The target is kinesin light chain from Triparma laevis f. longispina, possibly a single domain of it.

Target sequence: MMSCSCRGELIEKLRELVKRMERVLGEENVVTLDTLNDLGVQLKDNGEYEEVIKVHERCLAGRVKVLGEDHKDTLASMNKLGLAYKILRNYEKALEYYERALEDKERVLGRRTLVRSQI

Starting minibinder: DDDDDDDDDDEKKEIVHLKSPTDVVEAAEVVLERIEILKELGGKKEVKDGKRFLRMLRKRFQKLSKPSQ

This is the structural model for those sequences.
């Protein structure tokens, strides 16, 4: 199990790895984005919510382009941002991300429901 | 969606900017570093995803290393 000092070293490793990945693979590469997500998880567990927001906003933007708005990982990024903004008491931004994720989820579910109800 | 698996457009978009074998080796290095971190964290699913991407990089390397064959 990771200690606090080990988590700090891991966070620094991930920051540098993300920067190298951005240079080598590009900012919108799926591996770069997944590594950004790894960094965001460690930052969240370390309580650094302002940086969590920065990391997951970059991750969300790339995931929308690579995976699409409706993809489960894209929706997860929106919910993580909603939570982080809520913790920082930016309730307007928190609501924007939660509503966006809800609308996208309802579009997918409504598509299934619409097909069934018409038959 | 046939089961050929050799021409996923999203995968090619992910690596199209890697235009030399050296670029592909640098990409493989950063992917391997992430895989080692994920193994330490117990992220088995993420390790599998990274290994799949590494296989795609190996195919790219082979393609770039044999242009006239």
């Amino acid at each position: 199990m990771m200690s606090c000092s080990c988590r700090g070293e891991l966070i620094e490793k991930l920051r540098e790895l993300v920067k190298r990945m951005e240079r080598v693979l590009g900012e919108e590469n799926v591996v770069t984005l997944d590594t950004l997500n790894d960094l965001g998880v460690q930052l969240k567990d370390n309580g650094e919510y302002e940086e969590v927001i920065k990391v997951h906003e970059r991750c969300l933007a790339g995931r929308v382009k690579v995976l699409g708005e409706d993809h489960k990982d894209t929706l997860a990024s929106m919910n993580k941002l909603g939570l982080a903004y809520k913790i920082l008491r930016n309730y307007e931004k928190a609501l924007e991300y939660y509503e966006r994720a809800l609308e996208d989820k309802e579009r997918v579910l409504g598509r299934r429901t619409l097909v069934r109800s018409q038959i | 969606d046939d089961d050929d698996d050799d021409d996923d457009d999203d995968e090619k978009k992910e690596i199209v900017h890697l235009k030399s074998p050296t670029d592909v080796v640098e990409a493989a290095e950063v992917v391997l570093e992430r895989i080692e971190i994920l193994k330490e964290l117990g992220g088995k699913k993420e390790v599998k995803d990274g290994k799949r991407f590494l296989r795609m990089l190996r195919k790219r390397f082979q393609k770039l290393s044999k242009p006239s064959q």

All structures here are computed, and every binding outcome comes from scoring their interfaces, not from measurement.

Round 1 changes binder aspartate 10 to isoleucine, in helix 1, and aspartate 49 to lysine, in helix 3. The pair is superior by the score and becomes the baseline. Neither aspartate has a steady target contact, nor does the new Ile10, but Lys49 forms salt bridges with target Asp34 and Asp73. Binder Glu46 also comes close to target Asp34, a like charge. A positive side chain suits this acidic patch, though the two changes cannot be credited separately.

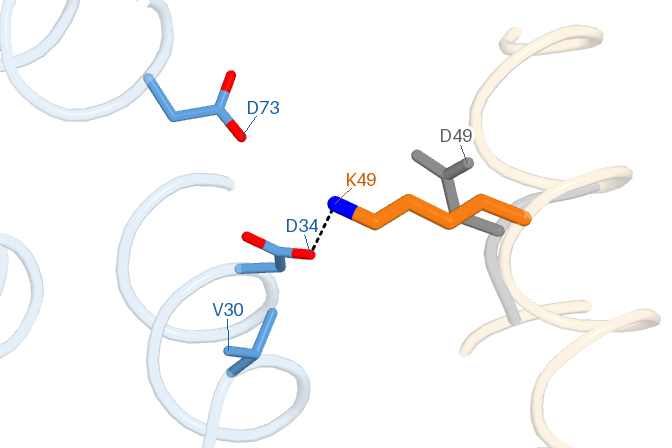
Aspartate 49 to lysine, with the old side chain in gray, the new one in orange, and target Val30, Asp34 and Asp73 in blue. In every panel, a dashed line is a polar contact in that particular model; a bond that most other predictions lack is treated as absent in the text.

Round 2 pairs glutamate 14 to threonine, in helix 1, with phenylalanine 53 to leucine, in helix 3. The score is about level, and the baseline stays. Binder Glu14 hydrogen-bonds to and packs against target Asn29 and Val30. The shorter threonine keeps only the packing on Asn29 and the bond from its own backbone to that residue. Leu53 just grazes target Val31, where phenylalanine packs, and binder Lys49 loses its bridge to target Asp34. New packing of binder Ile10 on target Val30 may offset these losses.

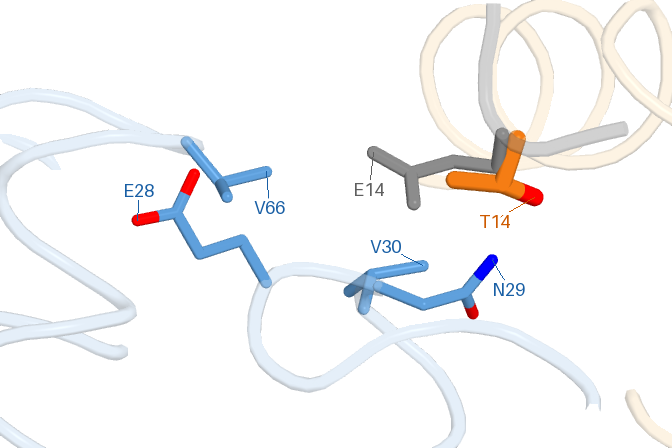
Glutamate 14 to threonine, beside target Glu28, Asn29, Val30 and Val66.

In round 3, changing alanine 27 to lysine in helix 2 brings a predicted loss. The alanine lies at the edge of contact with target Val24 and Leu25. The lysine finds no steady partner, and the binder adopts a different pose. A long, charged side chain probably fits poorly beside this nonpolar surface.

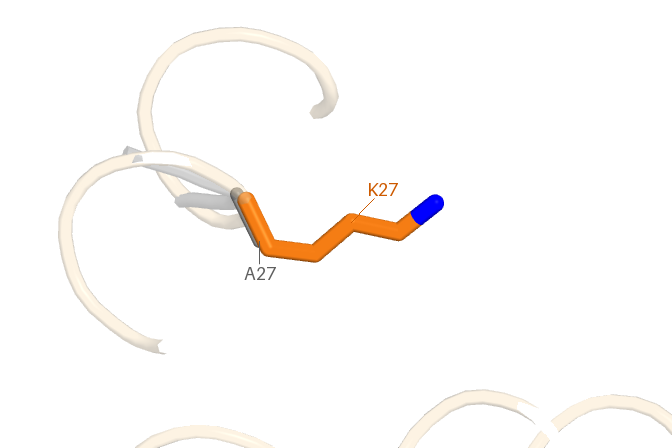
Alanine 27 to lysine, with the old binder laid onto the new pose and no target residue close enough to draw.

Round 4 changes phenylalanine 53 to serine, and the result is far inferior by the score. The baseline's ring rests on target Val31, whereas the serine variant cannot be placed on the target with confidence. Since leucine is tolerated here in round 2, the likely need is nonpolar bulk, which a small hydroxyl side chain cannot supply.

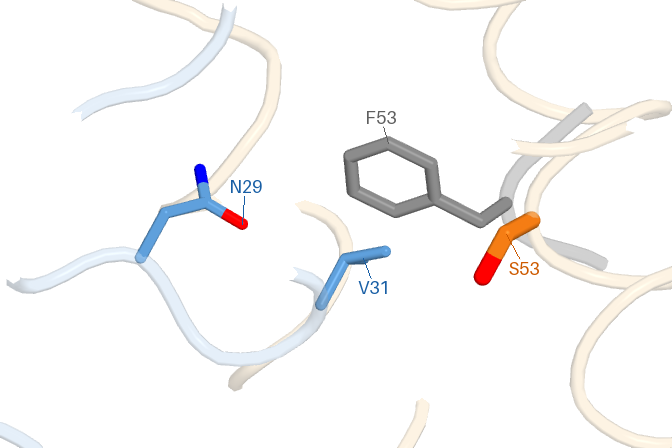
Phenylalanine 53 to serine, with target Asn29 and Val31.

Isoleucine 37 to glutamate, in helix 2, is the change in round 5, and it gives a large predicted loss. Binder Ile37 packs against target Leu10 and Leu14, but with glutamate no reliable pose emerges. Burying a carboxylate against leucines would strip it of water without offering a partner, which plausibly explains the result.

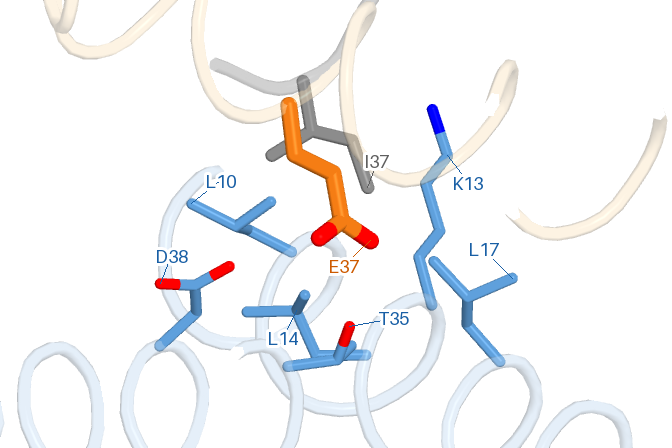
Isoleucine 37 to glutamate, with the variant laid onto the earlier pose near target Leu10, Lys13, Leu14 and Leu17.

Round 6 changes glutamate 14 to isoleucine, which is inferior by the score. Isoleucine still packs on target Asn29 and Val30, but the position's hydrogen bonds all disappear, including the one from its own backbone. Binder Ile10 gains contact with target Leu67, evidently too little to compensate. Packing alone seems insufficient beside this target loop.

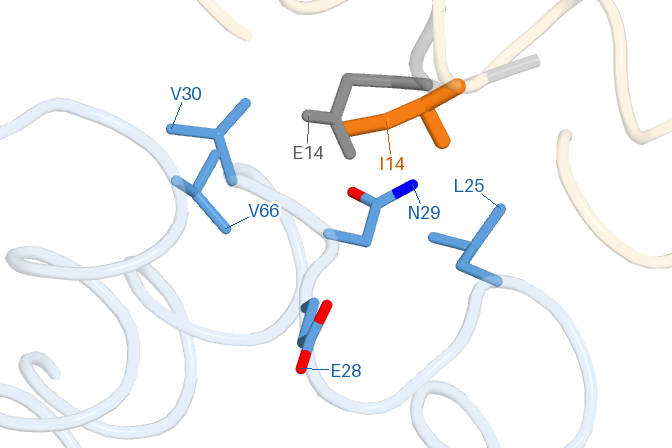
Glutamate 14 to isoleucine, near target Leu25, Glu28, Asn29 and Val30.

Round 7 takes glutamate 14 to glutamine, for a predicted gain and a new baseline. Glutamine retains glutamate's packing and its hydrogen bonds with target Asn29 and the backbone of target Val30. Elsewhere, binder Asp7 gains a hydrogen bond to target His71, binder Ile10 packs on target Leu67, and binder Val30 on target Leu25. The neutral amide may help by keeping the same reach while removing a negative charge near target Glu28.

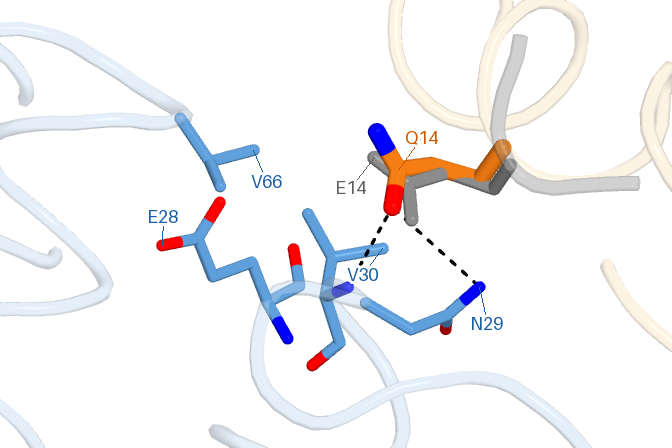
Glutamate 14 to glutamine, alongside target Glu28, Asn29, Val30 and Val66.

With arginine 34 to tyrosine in helix 2, round 8 yields a predicted loss. Binder Arg34 packs on target Met21, Asp34 and Thr35, hydrogen-bonds to Thr35 and forms a salt bridge with Asp38. Tyrosine spreads further, reaching target Leu17 and Val31, and hydrogen-bonds to Asp38 and the Asp34 backbone. However, the salt bridge and the Thr35 bond are gone, and binder Val30 leaves target Leu17. Between these aspartates, positive charge appears to matter more than broader packing.

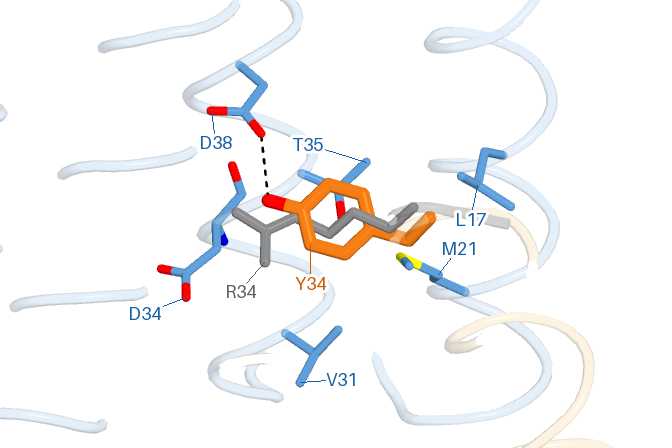
Arginine 34 to tyrosine, among target Leu17, Met21, Val31, Asp34, Thr35 and Asp38.

Round 9 changes glycine 43 to glutamine, in the loop between helices 2 and 3. The variant is superior by the score and takes over as the baseline. Neither residue touches the target steadily, so contacts do not explain the result. Replacing a flexible glycine could steady the loop, but that is conjecture.

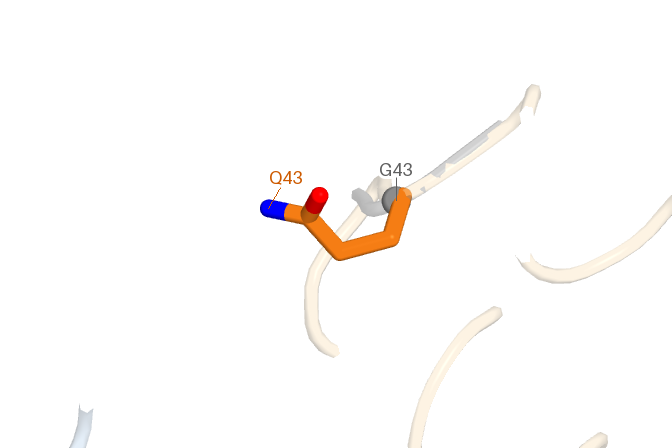
Glycine 43 to glutamine, with no target residue near enough to draw.

In round 10, glutamate 11 to methionine in helix 1 produces a predicted gain and is carried forward. The glutamate has no steady contact, while methionine packs on target Val30. Binder Gln14 gives up its own packing on that valine and its backbone bond to target Asn29, but gains a hydrogen bond to the backbone of target Glu28. Binder Asp7 ends up near the like charge of target Asp73. Covering the valine with a flexible, nonpolar side chain is the likely benefit.

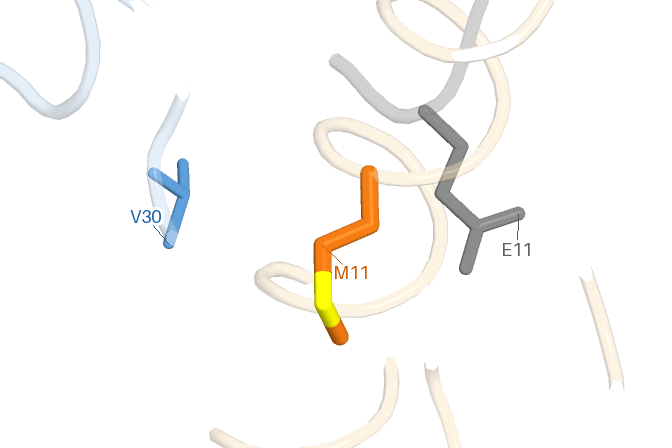
Glutamate 11 to methionine, next to target Val30.

Round 11 changes binder valine 30 to alanine, in helix 2, with no clear movement in the score, so valine stays. It packs on target Leu17, Arg20, Met21 and Leu25, of which alanine keeps only Met21. Binder Ala27 now packs on target Leu25 and binder Arg34 on target Leu17, so neighbors seem able to take up the slack.

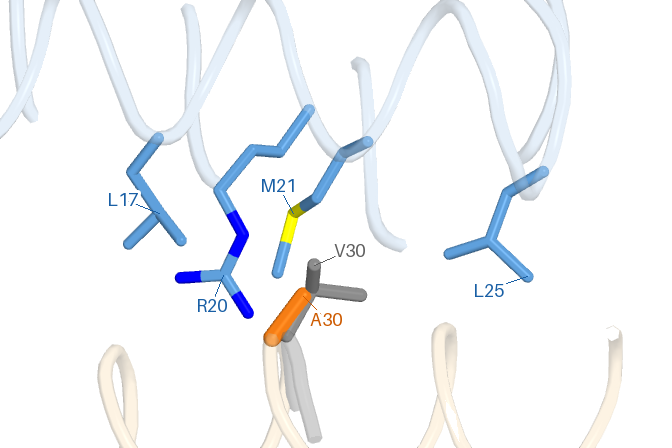
Binder valine 30 to alanine, facing target Leu17, Arg20, Met21 and Leu25.

Round 12 combines isoleucine 10 to phenylalanine with glutamate 33 to glutamine, in helix 2. Together they are inferior by the score. Binder Ile10 packs on target Leu67, and the larger ring adds target Val30 and Val66. Gln33 keeps the packing on target Leu17 but reduces the salt bridge with target Arg20 to a hydrogen bond. Binder Asp7 loses its bond to target His71, and binder Gln14 returns to its earlier contacts. Either the lost charge pair or the rearrangement along helix 1 could be responsible.

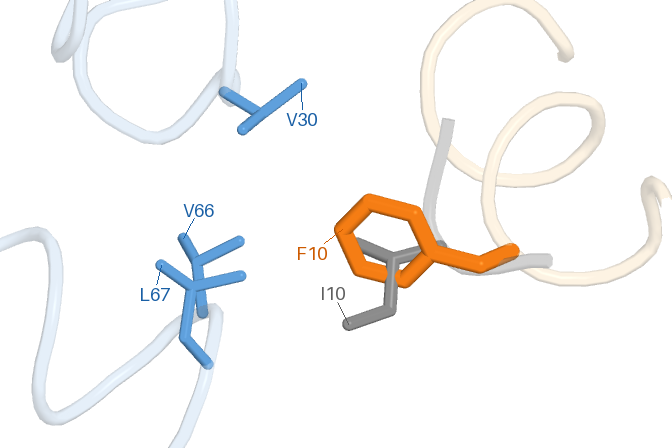
Isoleucine 10 to phenylalanine, with target Val30, Val66 and Leu67.

In round 13, binder valine 30 to alanine comes with isoleucine 35 to valine, also in helix 2. The score is essentially unchanged, and neither is kept. Ala30 holds on to target Arg20 and Met21 but not Leu17 or Leu25, and binder Ala27 again packs on that Leu25. Position 35 has no steady target contact with either residue, consistent with tolerance of a slightly smaller side chain.

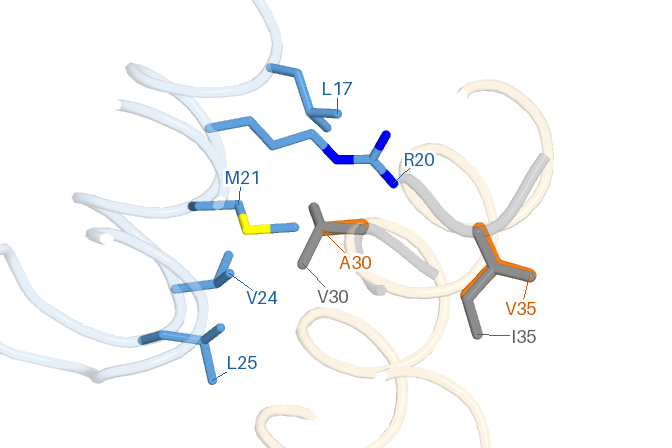
Binder valine 30 to alanine and isoleucine 35 to valine, with target Leu17, Arg20, Met21, Val24 and Leu25.

Round 14 changes aspartate 6 to glutamate, in helix 1, and ties with the baseline, which stands. Neither side chain engages the target steadily, and the swap preserves the charge while adding only a little length.

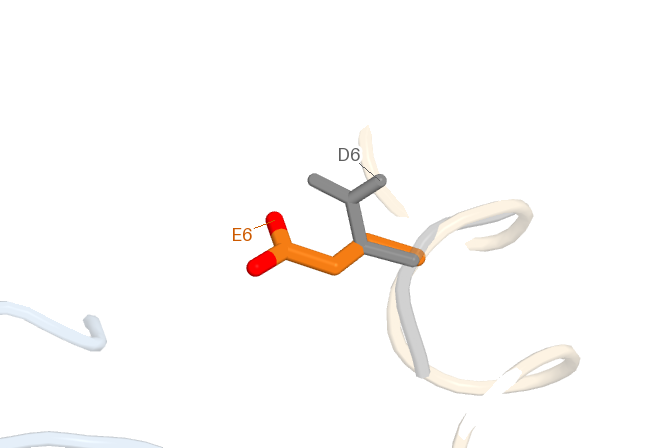
Aspartate 6 to glutamate, with no target residue within drawing range.

Round 15 makes the changes glutamine 14 to tyrosine and binder valine 31 to isoleucine, the latter in helix 2. The outcome is a predicted loss. Binder Gln14 hydrogen-bonds to target Asn29 and the backbones of target Glu28 and Val30. Tyrosine leaves them for target Leu25 and the backbone of target Val24. Position 31 makes only glancing contact either way. Binder Ile10 gains packing, but Met11 loses target Val30, Asp7 loses target His71, and Arg34 stops packing on target Thr35. Leaving the loop is a plausible cause, though the tyrosine is not tested alone.

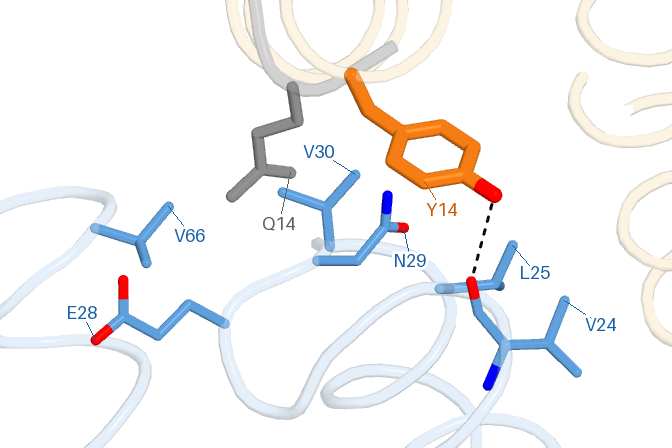
Glutamine 14 to tyrosine, with target Val24, Leu25, Glu28, Asn29 and Val30.

Glutamate 26 to leucine, in helix 2, makes no appreciable difference to the score in round 16 and is not adopted. Both side chains pack on target Val24. The carbon stem of glutamate may already provide what this contact needs.

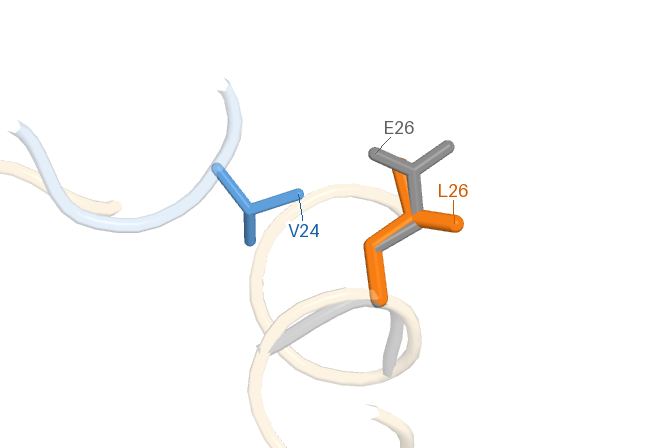
Glutamate 26 to leucine, beside target Val24.

Round 17 changes isoleucine 10 to leucine, and the variant is inferior by the score. Isoleucine packs on target Leu67, whereas leucine moves to target Val30, which binder Met11 no longer contacts. Binder Gln14 regains its earlier contacts, and binder Asp7 loses its bond to target His71, as it does in the Phe10 variant. The side chains are equal in size and similarly nonpolar, so isoleucine's shape probably helps position this end of helix 1.

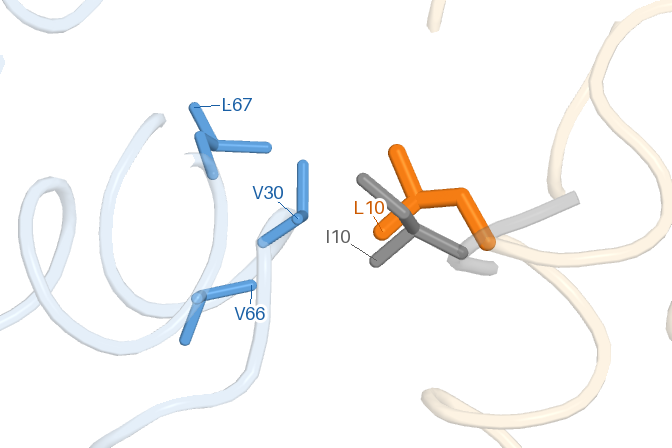
Isoleucine 10 to leucine, near target Val30, Val66 and Leu67.

In round 18, arginine 55 to aspartate in helix 3 leaves the score about where it is, and arginine stays. Neither residue has a steady target contact, which likely explains why even a charge reversal matters so little.

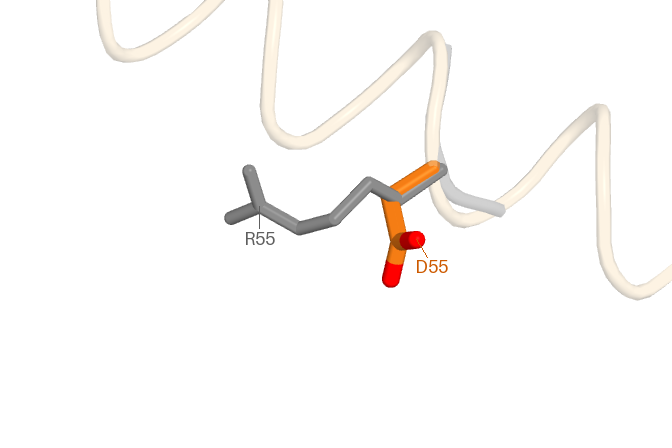
Arginine 55 to aspartate, with no target residue close enough to show.

The best design is the baseline set in round 10, carrying Ile10, Met11, Gln14, Gln43 and Lys49. It is far superior to the start by the score, and its predicted interface is confident.

Final sequence: DDDDDDDDDIMKKQIVHLKSPTDVVEAAEVVLERIEILKELGQKKEVKKGKRFLRMLRKRFQKLSKPSQ

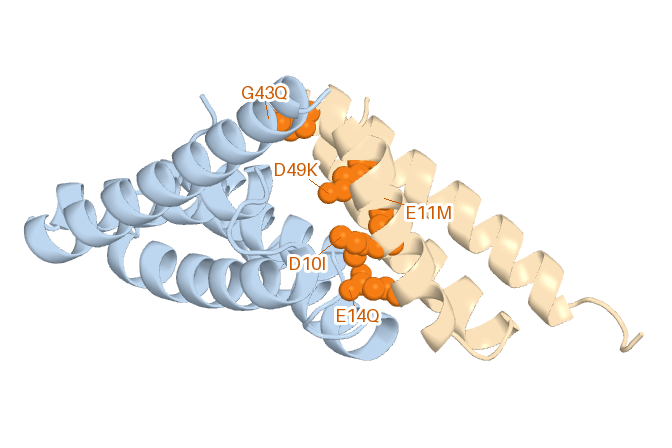
The final complex, with the target in pale blue, the binder in pale orange, and side chains that differ from the start as orange spheres.

The predictions favor a binder that covers the target's nonpolar patches and pairs with the charges around them. Binder Ile37, on target Leu10, Lys13 and Leu14, and binder Phe53, on target Leu25 and Val31, appear to be the main anchors and call for substantial nonpolar side chains. Binder Leu41 extends the cover of target Leu10. Positive charge suits the acidic patch, with binder Arg34 bridging to target Asp38 and binder Lys49 to target Asp34 and Asp73. Binder Glu33 pairs with target Arg20. Support for Lys49 and Glu33 comes only from paired changes.

On helix 1, the predictions prefer glutamine at 14 to hydrogen-bond with the target's Glu28 to Val30 stretch, methionine at 11 to cover that valine, and isoleucine at 10 against target Leu67. They also favor glutamine over glycine at binder position 43, for reasons the contacts leave open. Binder positions 6, 26, 30, 35 and 55 tolerate the changes tried. They disfavor a charge at 37, a small polar residue at 53, lysine in place of the small Ala27, leucine at 10, a purely nonpolar side chain at 14, and trading Arg34's charge for extra packing.